Side-chain requirements of a minibinder against MraZ

The starting design was a 72-residue minibinder that lay with two helices against the transcriptional regulator MraZ from Opitutaceae. All structures and binding outcomes described here were computed; none came from measurement.

Target sequence: MTPQGTAVYSGEYRHALDDKNRLTIPSPWRTPAAIGVSFLAVPQHDDEGNRFIAVLTPAKVASIHAKSDQIPISNVKGRQALARFFSKSKDFSYDKQGRAAISPDHCEHAGITRDAVLVGSMDNFFIYSPETWARISKPEADDNSVLAQLGI

Starting design: SQEELQLEYYANEIREEYRKFLQRVRAVIESEGSGEEKARRIARDTRSFLKFVEVILGLMLPVLEKMERERQ

Here is the predicted structure of the unmutated complex.
């Protein structure tokens, strides 16, 4: 959390779902002002087909929306990809106790049965099954090269 | 109230995006290129920022409506 209230999502946290399909959001990722705020949970997959949930801040959603206005009408493929990106999205919010419900459809998508791994990605965070995260969390040989291409 | 805190959360998101927008405009002004090219880039960045604000205000509306109902 920055001094200005902007959350920075970093770290890896493991939690079991409770009997109401709720996860505990890590305390470093929470602020009182964000209790009840609608984040957006988006089912995702990577190029290798690994499935997970991306949890987007309102600012990130607004940024995506602003960029989507620049997609030409003639770019049908782009517009359809964007529609699919949001088609199964659901509101995601945490309560005063830091609990946030995950829909059964999202749990099925990500292979989450009892345990989940929450992984920070600076602007957002991701929710994985433990099995999926174990498979993809190993560093890769080209990681530094990829990060350098992003200016990091 | 929680509604007031949520409105402050959204206002802070706009404030942070405004700061980033000003940084982008400054970078364009300082870059190489014709005044026409710079004006087009700034116009596009400005539309994008205004759209961002519009979306955030849309998220604030239900909060404001809830506060309105609770005062009646």
């Amino acid at each position: 959390m920055t001094p200005q209230g902007t959350a920075v999502y970093s770290g890896e946290y493991r939690h079991a779902l409770d009997d109401k399909n709720r996860l505990t959001i890590p305390s470093p990722w929470r602020t009182p002002a964000a209790i009840g705020v609608s984040f957006l949970a988006v089912p995702q997959h990577d190029d290798e087909g690994n499935r997970f949930i991306a949890v987007l801040t309102p600012a990130k959603v607004a940024s995506i929306h602003a960029k989507s206005d620049q997609i030409p009408i003639s770019n049908v493929k782009g517009r359809q990809a964007l529609a699919r990106f949001f088609s199964k999205s659901k509101d995601f919010s945490y309560d005063k106790q830091g609990r946030a419900a995950i829909s059964p459809d999202h749990c099925e998508h990500a292979g989450i049965t009892r345990d989940a791994v929450l992984v920070g990605s600076m602007d957002n965070f991701f929710i994985y099954s433990p099995e999926t995260w174990a498979r993809i969390s190993k560093p890769e040989a080209d990681d530094n090269s990829v990060l350098a291409q992003l200016g990091i | 109230s929680q509604e007031e805190l949520q409105l402050e959360y959204y206002a802070n998101e706009i404030r942070e995006e405004y700061r980033k927008f000003l940084q982008r405009v400054r970078a364009v002004i300082e870059s190489e290129g014709s005044g026409e090219e710079k004006a087009r880039r700034i116009a596009r960045d400005t539309r994008s920022f205004l759209k961002f604000v519009e979306v955030i205000l849309g998220l604030m509306l239900p909060v404001l409506e809830k506060m309105e109902r609770e005062r009646q």

On binder helix 1, Q2, L5, Q6, Y9 and Y10 covered a largely nonpolar target patch comprising P32 to I35, V37 and P58. Helix 2 ran along the target helix spanning P58 to Q70, presenting R44, K51, F52, V55, I56 and L59. Each candidate was made from, and compared with, the best design so far, termed the reference. Throughout, mutated residues belong to the binder and their contact partners to the target.

1. In Q23->A + F52->I + L61->R, only F52 had a steady contact, resting on A59 and A62. The predicted association seemed to hold, and the starting design remained the reference. I52 shifted to A62 and S63, while binder I56 lost its contacts and binder E13 gained a hydrogen bond to the A59 backbone, so losses and gains may have balanced.

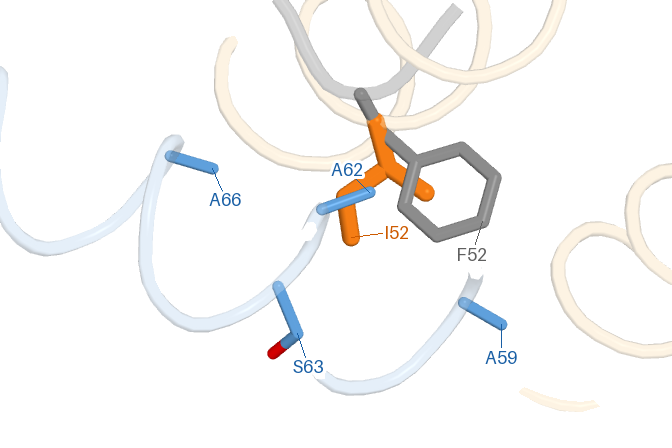
F52->I beside target A59, A62 and S63, with the old side chain gray, the new one orange and target residues blue. These views use one predicted model apiece and draw its polar contacts as dashes; the text follows the consensus of the predictions, so the two can differ.

2. N12->Q + S48->I + F52->I replaced the same ring, along with N12, which grazed Q4 and T6, and S48, which grazed A66 and Q70. This candidate was predicted to bind more weakly. Q12 met G5, I48 only brushed A66, and I52 sat as in candidate 1. These contacts did not explain the decline.

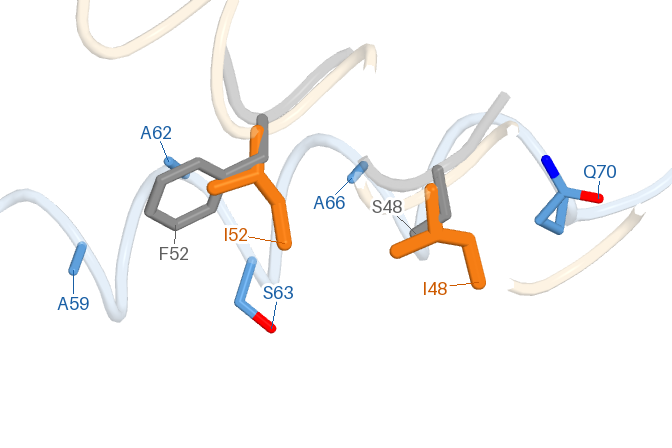
F52->I and S48->I with target A59, A62, S63, A66 and Q70.

3. Y9->V + N12->H + S48->V altered two marginal contacts and the tyrosine spanning A33, A34, V37 and P58. The mutations appeared to hurt modelled binding. Although H12 reached T6 and V48 engaged A66, K67 and Q70, V9 scarcely met the target, and binder Q6 lost its hydrogen bond to I35. Valine was probably too small to replace the ring.

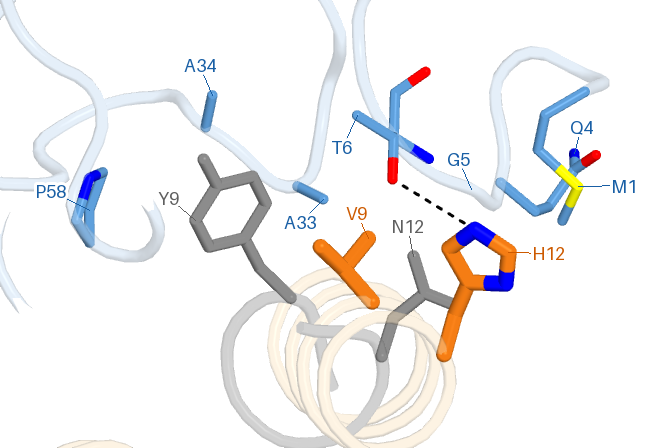
Y9->V and N12->H with target Q4, G5, T6, A33, A34 and P58.

4. Y10->F + E16->S + L59->F changed residues lying against V37 and P58, near T6, and against P58, respectively. Predicted binding moved in neither direction, and the reference was kept. F10 preserved both contacts, suggesting that the tyrosine hydroxyl was dispensable. S16 hydrogen-bonded to T6 and F59 added V61, without net benefit.

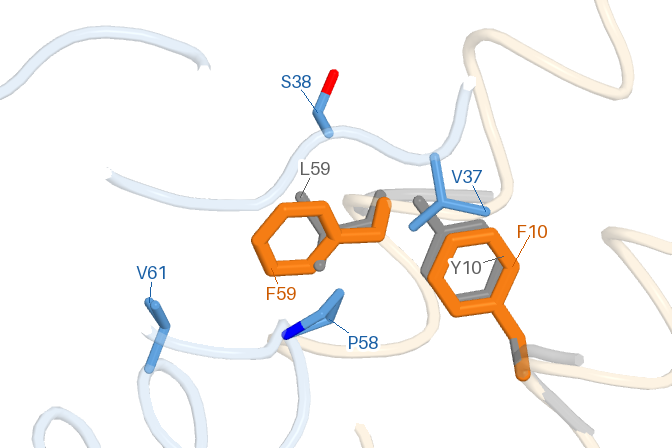
Y10->F and L59->F with target V37, P58 and V61.

5. Q6->K + Y9->K + R44->Q replaced the glutamine bonded to the I35 backbone, the tyrosine on the nonpolar patch, and an arginine touching Q70. The change seemed to hurt predicted binding severely. No reliable pose emerged, so new contacts could not be assigned. Two lysines plausibly suited this patch poorly, since burying unpaired charge is costly.

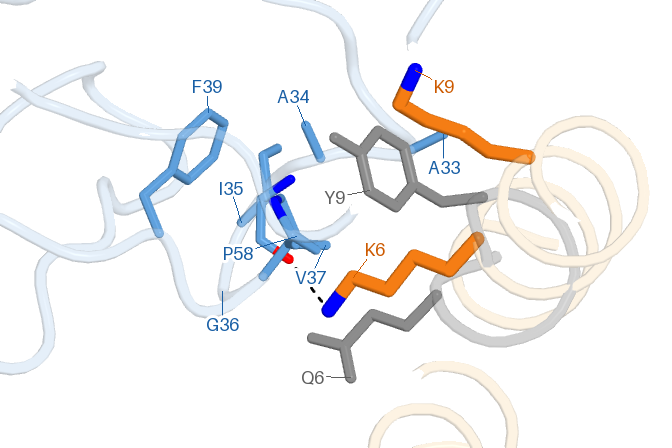
Y9->K and Q6->K with target A33, A34, I35, V37 and P58.

6. N12->D + E17->Q + F52->Y involved the peripheral N12, the noncontacting E17 and the ring on A59 and A62. The computed association deteriorated. Y52 kept both partners and added S63, whereas D12 had no lasting contact, nor did Q17. The new charge or an unsatisfied tyrosine hydroxyl might have been responsible, but neither was isolated.

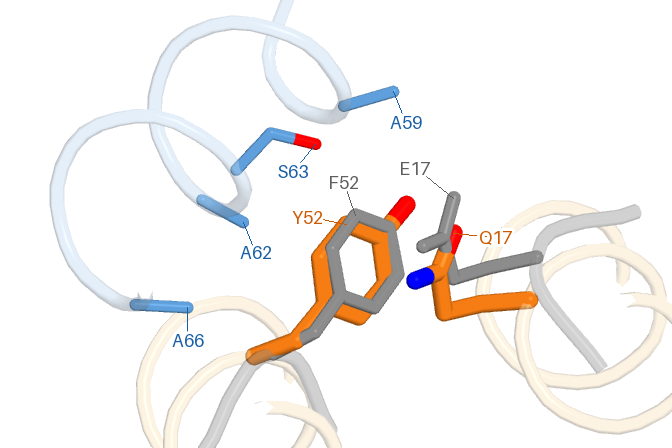
F52->Y and E17->Q with target A59, A62 and S63.

7. Before E13->K + R19->F + V55->I, E13 skimmed A59, R19 had no partner, and V55 lay on A62 and H65. Afterwards, the candidate was expected to bind more weakly. K13 settled on A59, I55 kept the valine's partners, and F19 stayed off the target. Binder I56 lost P58, but the contacts offered no clear cause.

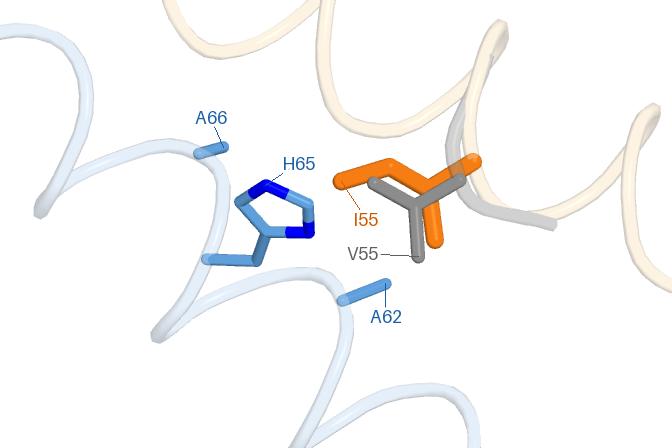
V55->I with target A62, H65 and A66.

8. R15->P + F52->I paired a position outside the interface with the ring on A59 and A62. The pair appeared to impair predicted binding. I52 touched A62, S63 and A66, and binder I56 again disengaged. Because candidate 1 had tolerated I52, the likelier culprit was P15, which lacked the amide hydrogen needed for regular bonding within helix 1.

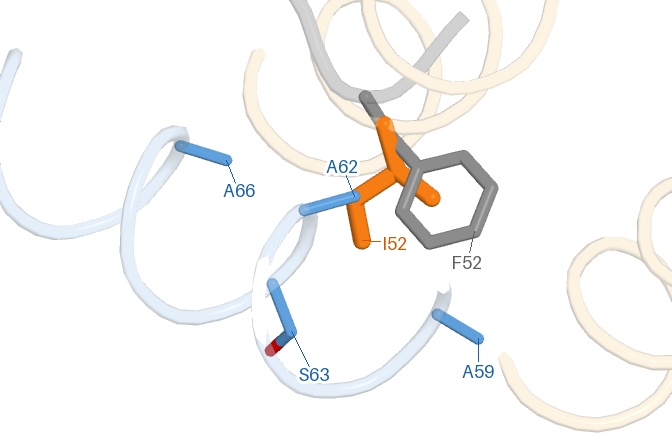
F52->I with target A59, A62, S63 and A66.

9. E17->M + R19->Y + K51->M changed two noncontacting residues and the lysine lying across H65, A66 and D69. Modelled binding moved downward. M17 brushed S63 and M51 lost H65. Removing a positive charge beside the acidic D69 may have mattered, although binder R47 formed a salt bridge to that residue.

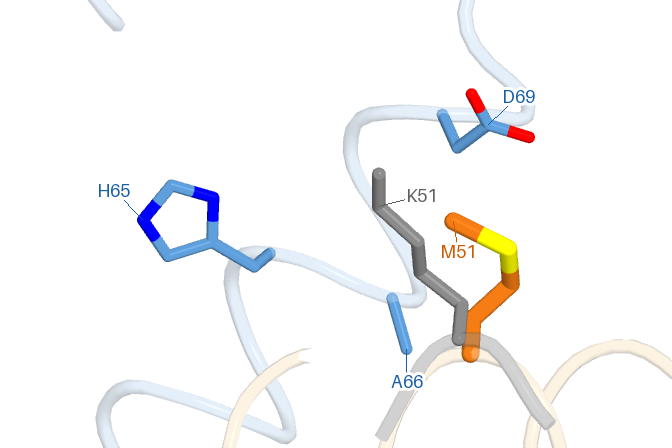
K51->M with target H65, A66 and D69.

10. E16->N + S48->I + F52->W replaced a glutamate grazing T6, a serine grazing A66 and Q70, and the ring on A59 and A62. The change seemed to help predicted binding, and this candidate became the reference. W52 covered A59, A62 and S63, hydrogen-bonding to S63 and the A59 backbone. I48 engaged A66, K67 and Q70, and N16 bonded to the G5 backbone. An indole, combining a broad face with a hydrogen-bond donor, plausibly suited its small neighbours, though the three contributions could not be separated.

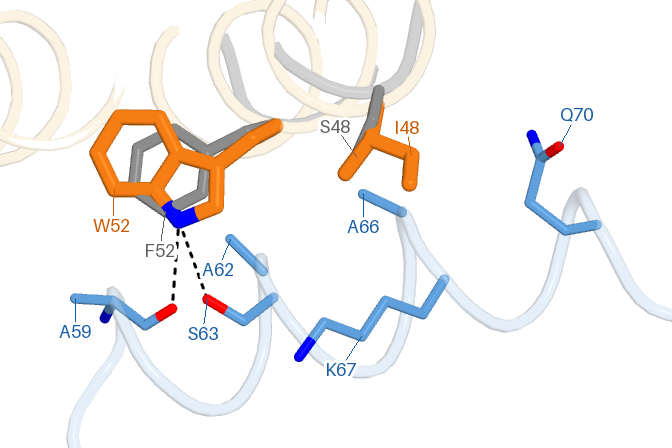
F52->W and S48->I with target A59, A62, S63, A66, K67 and Q70.

11. Y10->D + Q23->V + K51->N removed the ring on V37 and P58, a noncontacting glutamine, and the lysine on H65, A66 and D69. The predicted association deteriorated sharply, and the binder could not be placed with confidence. A carboxylate facing nonpolar side chains was a likely cause, perhaps compounded by the shorter reach of N51.

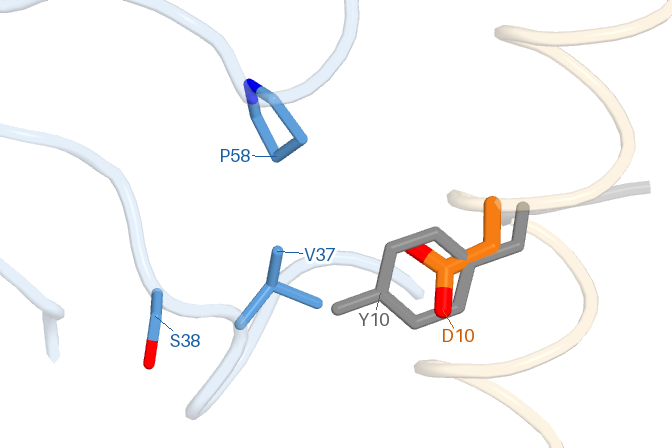
Y10->D, laid onto the reference's pose, with target V37, S38 and P58.

12. L5->F + Y10->M + R44->M altered residues on P32 and A33, on V37 and P58, and just within reach of Q70, respectively. The candidate was predicted to bind far more weakly. F5 lost P32 and M10 lost V37, while M44 gained Q70 as binder I48 released it. Together with candidates 4 and 11, this suggested that position 10 needed an aromatic ring.

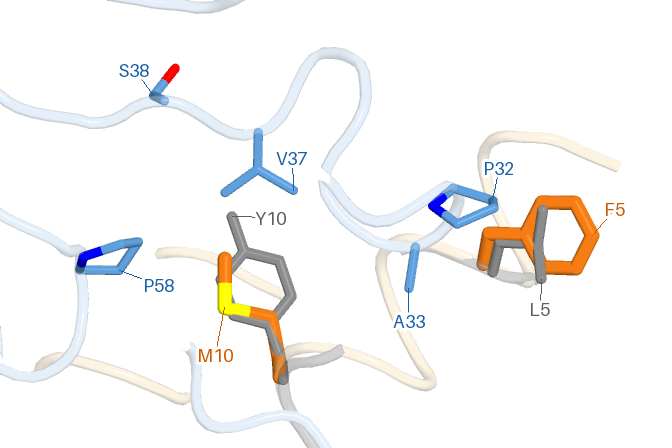
Y10->M and L5->F with target P32, A33, V37 and P58.

13. E13->I + R47->Q removed two charged residues, the first skimming A59 and the second without a steady partner. The pair appeared to help computed binding and was carried forward. I13 rested on G5 and A59, whereas Q47 only brushed Q70. A nonpolar side chain probably suited the glycine and alanine better than glutamate had, even though binder Y10 and I56 both lost P58.

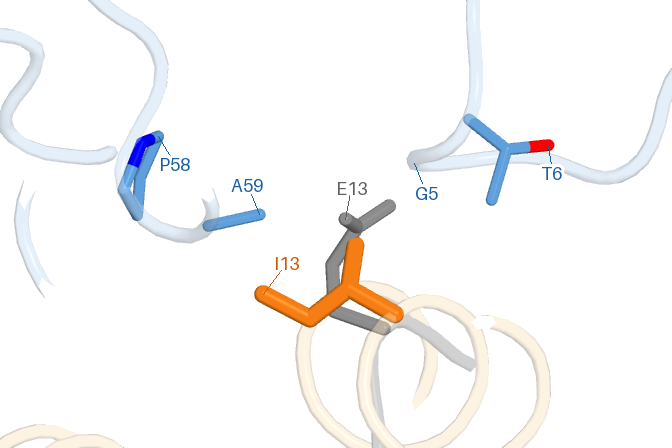
E13->I with target G5, T6, P58 and A59.

14. R44->K + I48->V + K51->Y replaced an arginine now hydrogen-bonded to Q70, an isoleucine on A66 and Q70, and the lysine on A66 and D69. The predicted direction was downward. K44 lost the hydrogen bond and V48 barely reached its partners, although Y51 added H65. Shorter side chains near Q70, or the loss of charge near D69, could have accounted for this.

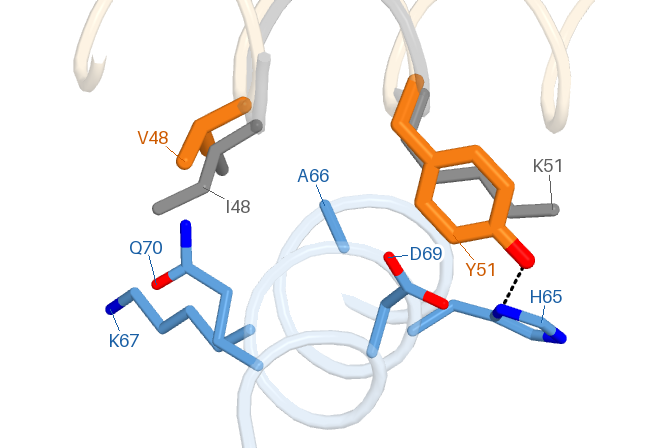
K51->Y and I48->V with target H65, A66, D69 and Q70.

15. Before Q6->N + N12->Q + V55->I, Q6 bonded to the I35 backbone and touched V37, N12 lay on Q4, and V55 on A62 and H65. The change seemed to help modelled binding, giving a new reference. N6 added a backbone hydrogen bond to A33, Q12 made one to G5, and I55 extended to A66. Since Q12 and I55 had each appeared in poorer candidates, the gain may have depended on N6 or on the altered surroundings.

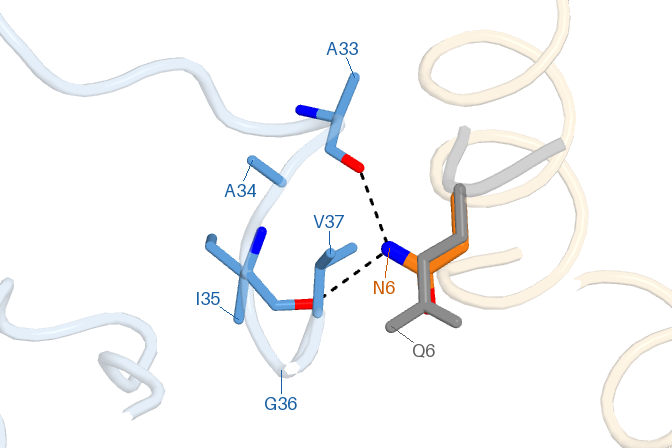
Q6->N with target A33, I35 and V37.

16. Q12->W + I13->M + I48->V replaced the glutamine bonded to G5, the isoleucine on A59, and the isoleucine on A66, K67 and Q70. The computed association deteriorated greatly, leaving no dependable pose to inspect. Tryptophan may have crowded the target's N-terminal loop, but the other two mutations could also have contributed.

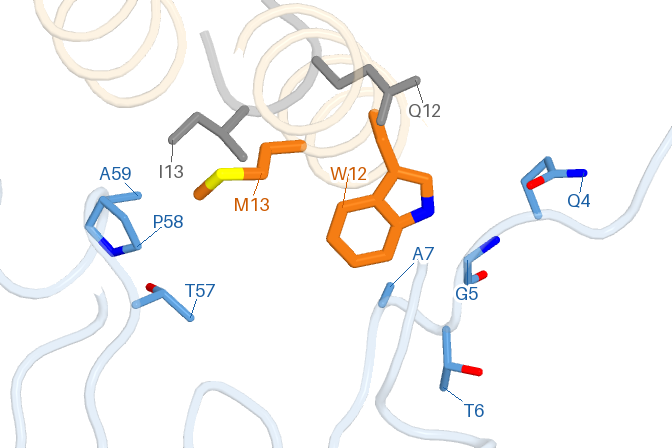
Q12->W and I13->M with target Q4, G5, T6 and A59.

The best design was candidate 15, which carried Q6->N + N12->Q + E13->I + E16->N + R47->Q + S48->I + F52->W + V55->I. Its interface was confidently modelled, and it was predicted to bind far better than the starting design.

Final design: SQEELNLEYYAQIIRNEYRKFLQRVRAVIESEGSGEEKARRIARDTQIFLKWVEIILGLMLPVLEKMERERQ

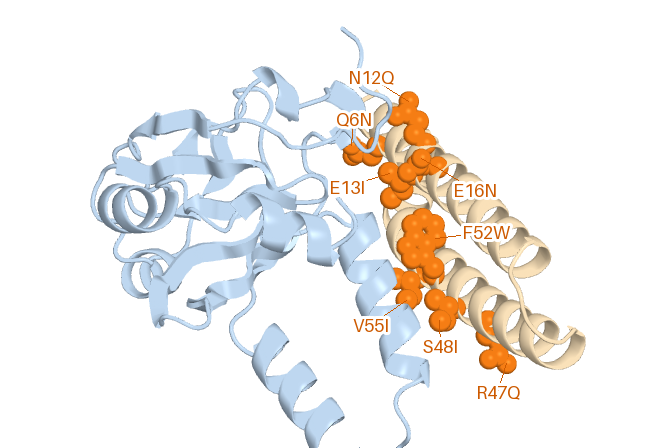
The final complex, with the target pale blue, the binder pale orange and side chains differing from the start as orange spheres.

Although mutations were never tested singly, the predictions favored nonpolar packing edged by hydrogen bonds, largely to the target backbone. On binder helix 1, this meant aromatic rings at 9 and 10 over target V37, with aliphatic L5 and I13 on either side. Neutral amides served at 2 and 6, facing the target backbone from P32 to I35, and at 12 and 16, facing target G5 and T6. On helix 2, the favored arrangement placed tryptophan at 52 against target A59, A62 and S63, isoleucines at 48, 55 and 56 along the same helix, and lysine at 51 in a salt bridge with target D69. The predictions disfavored combinations that put charged or nonaromatic residues at 9 or 10, tryptophan at 12, proline within helix 1, valine at 48, or an uncharged residue at 51.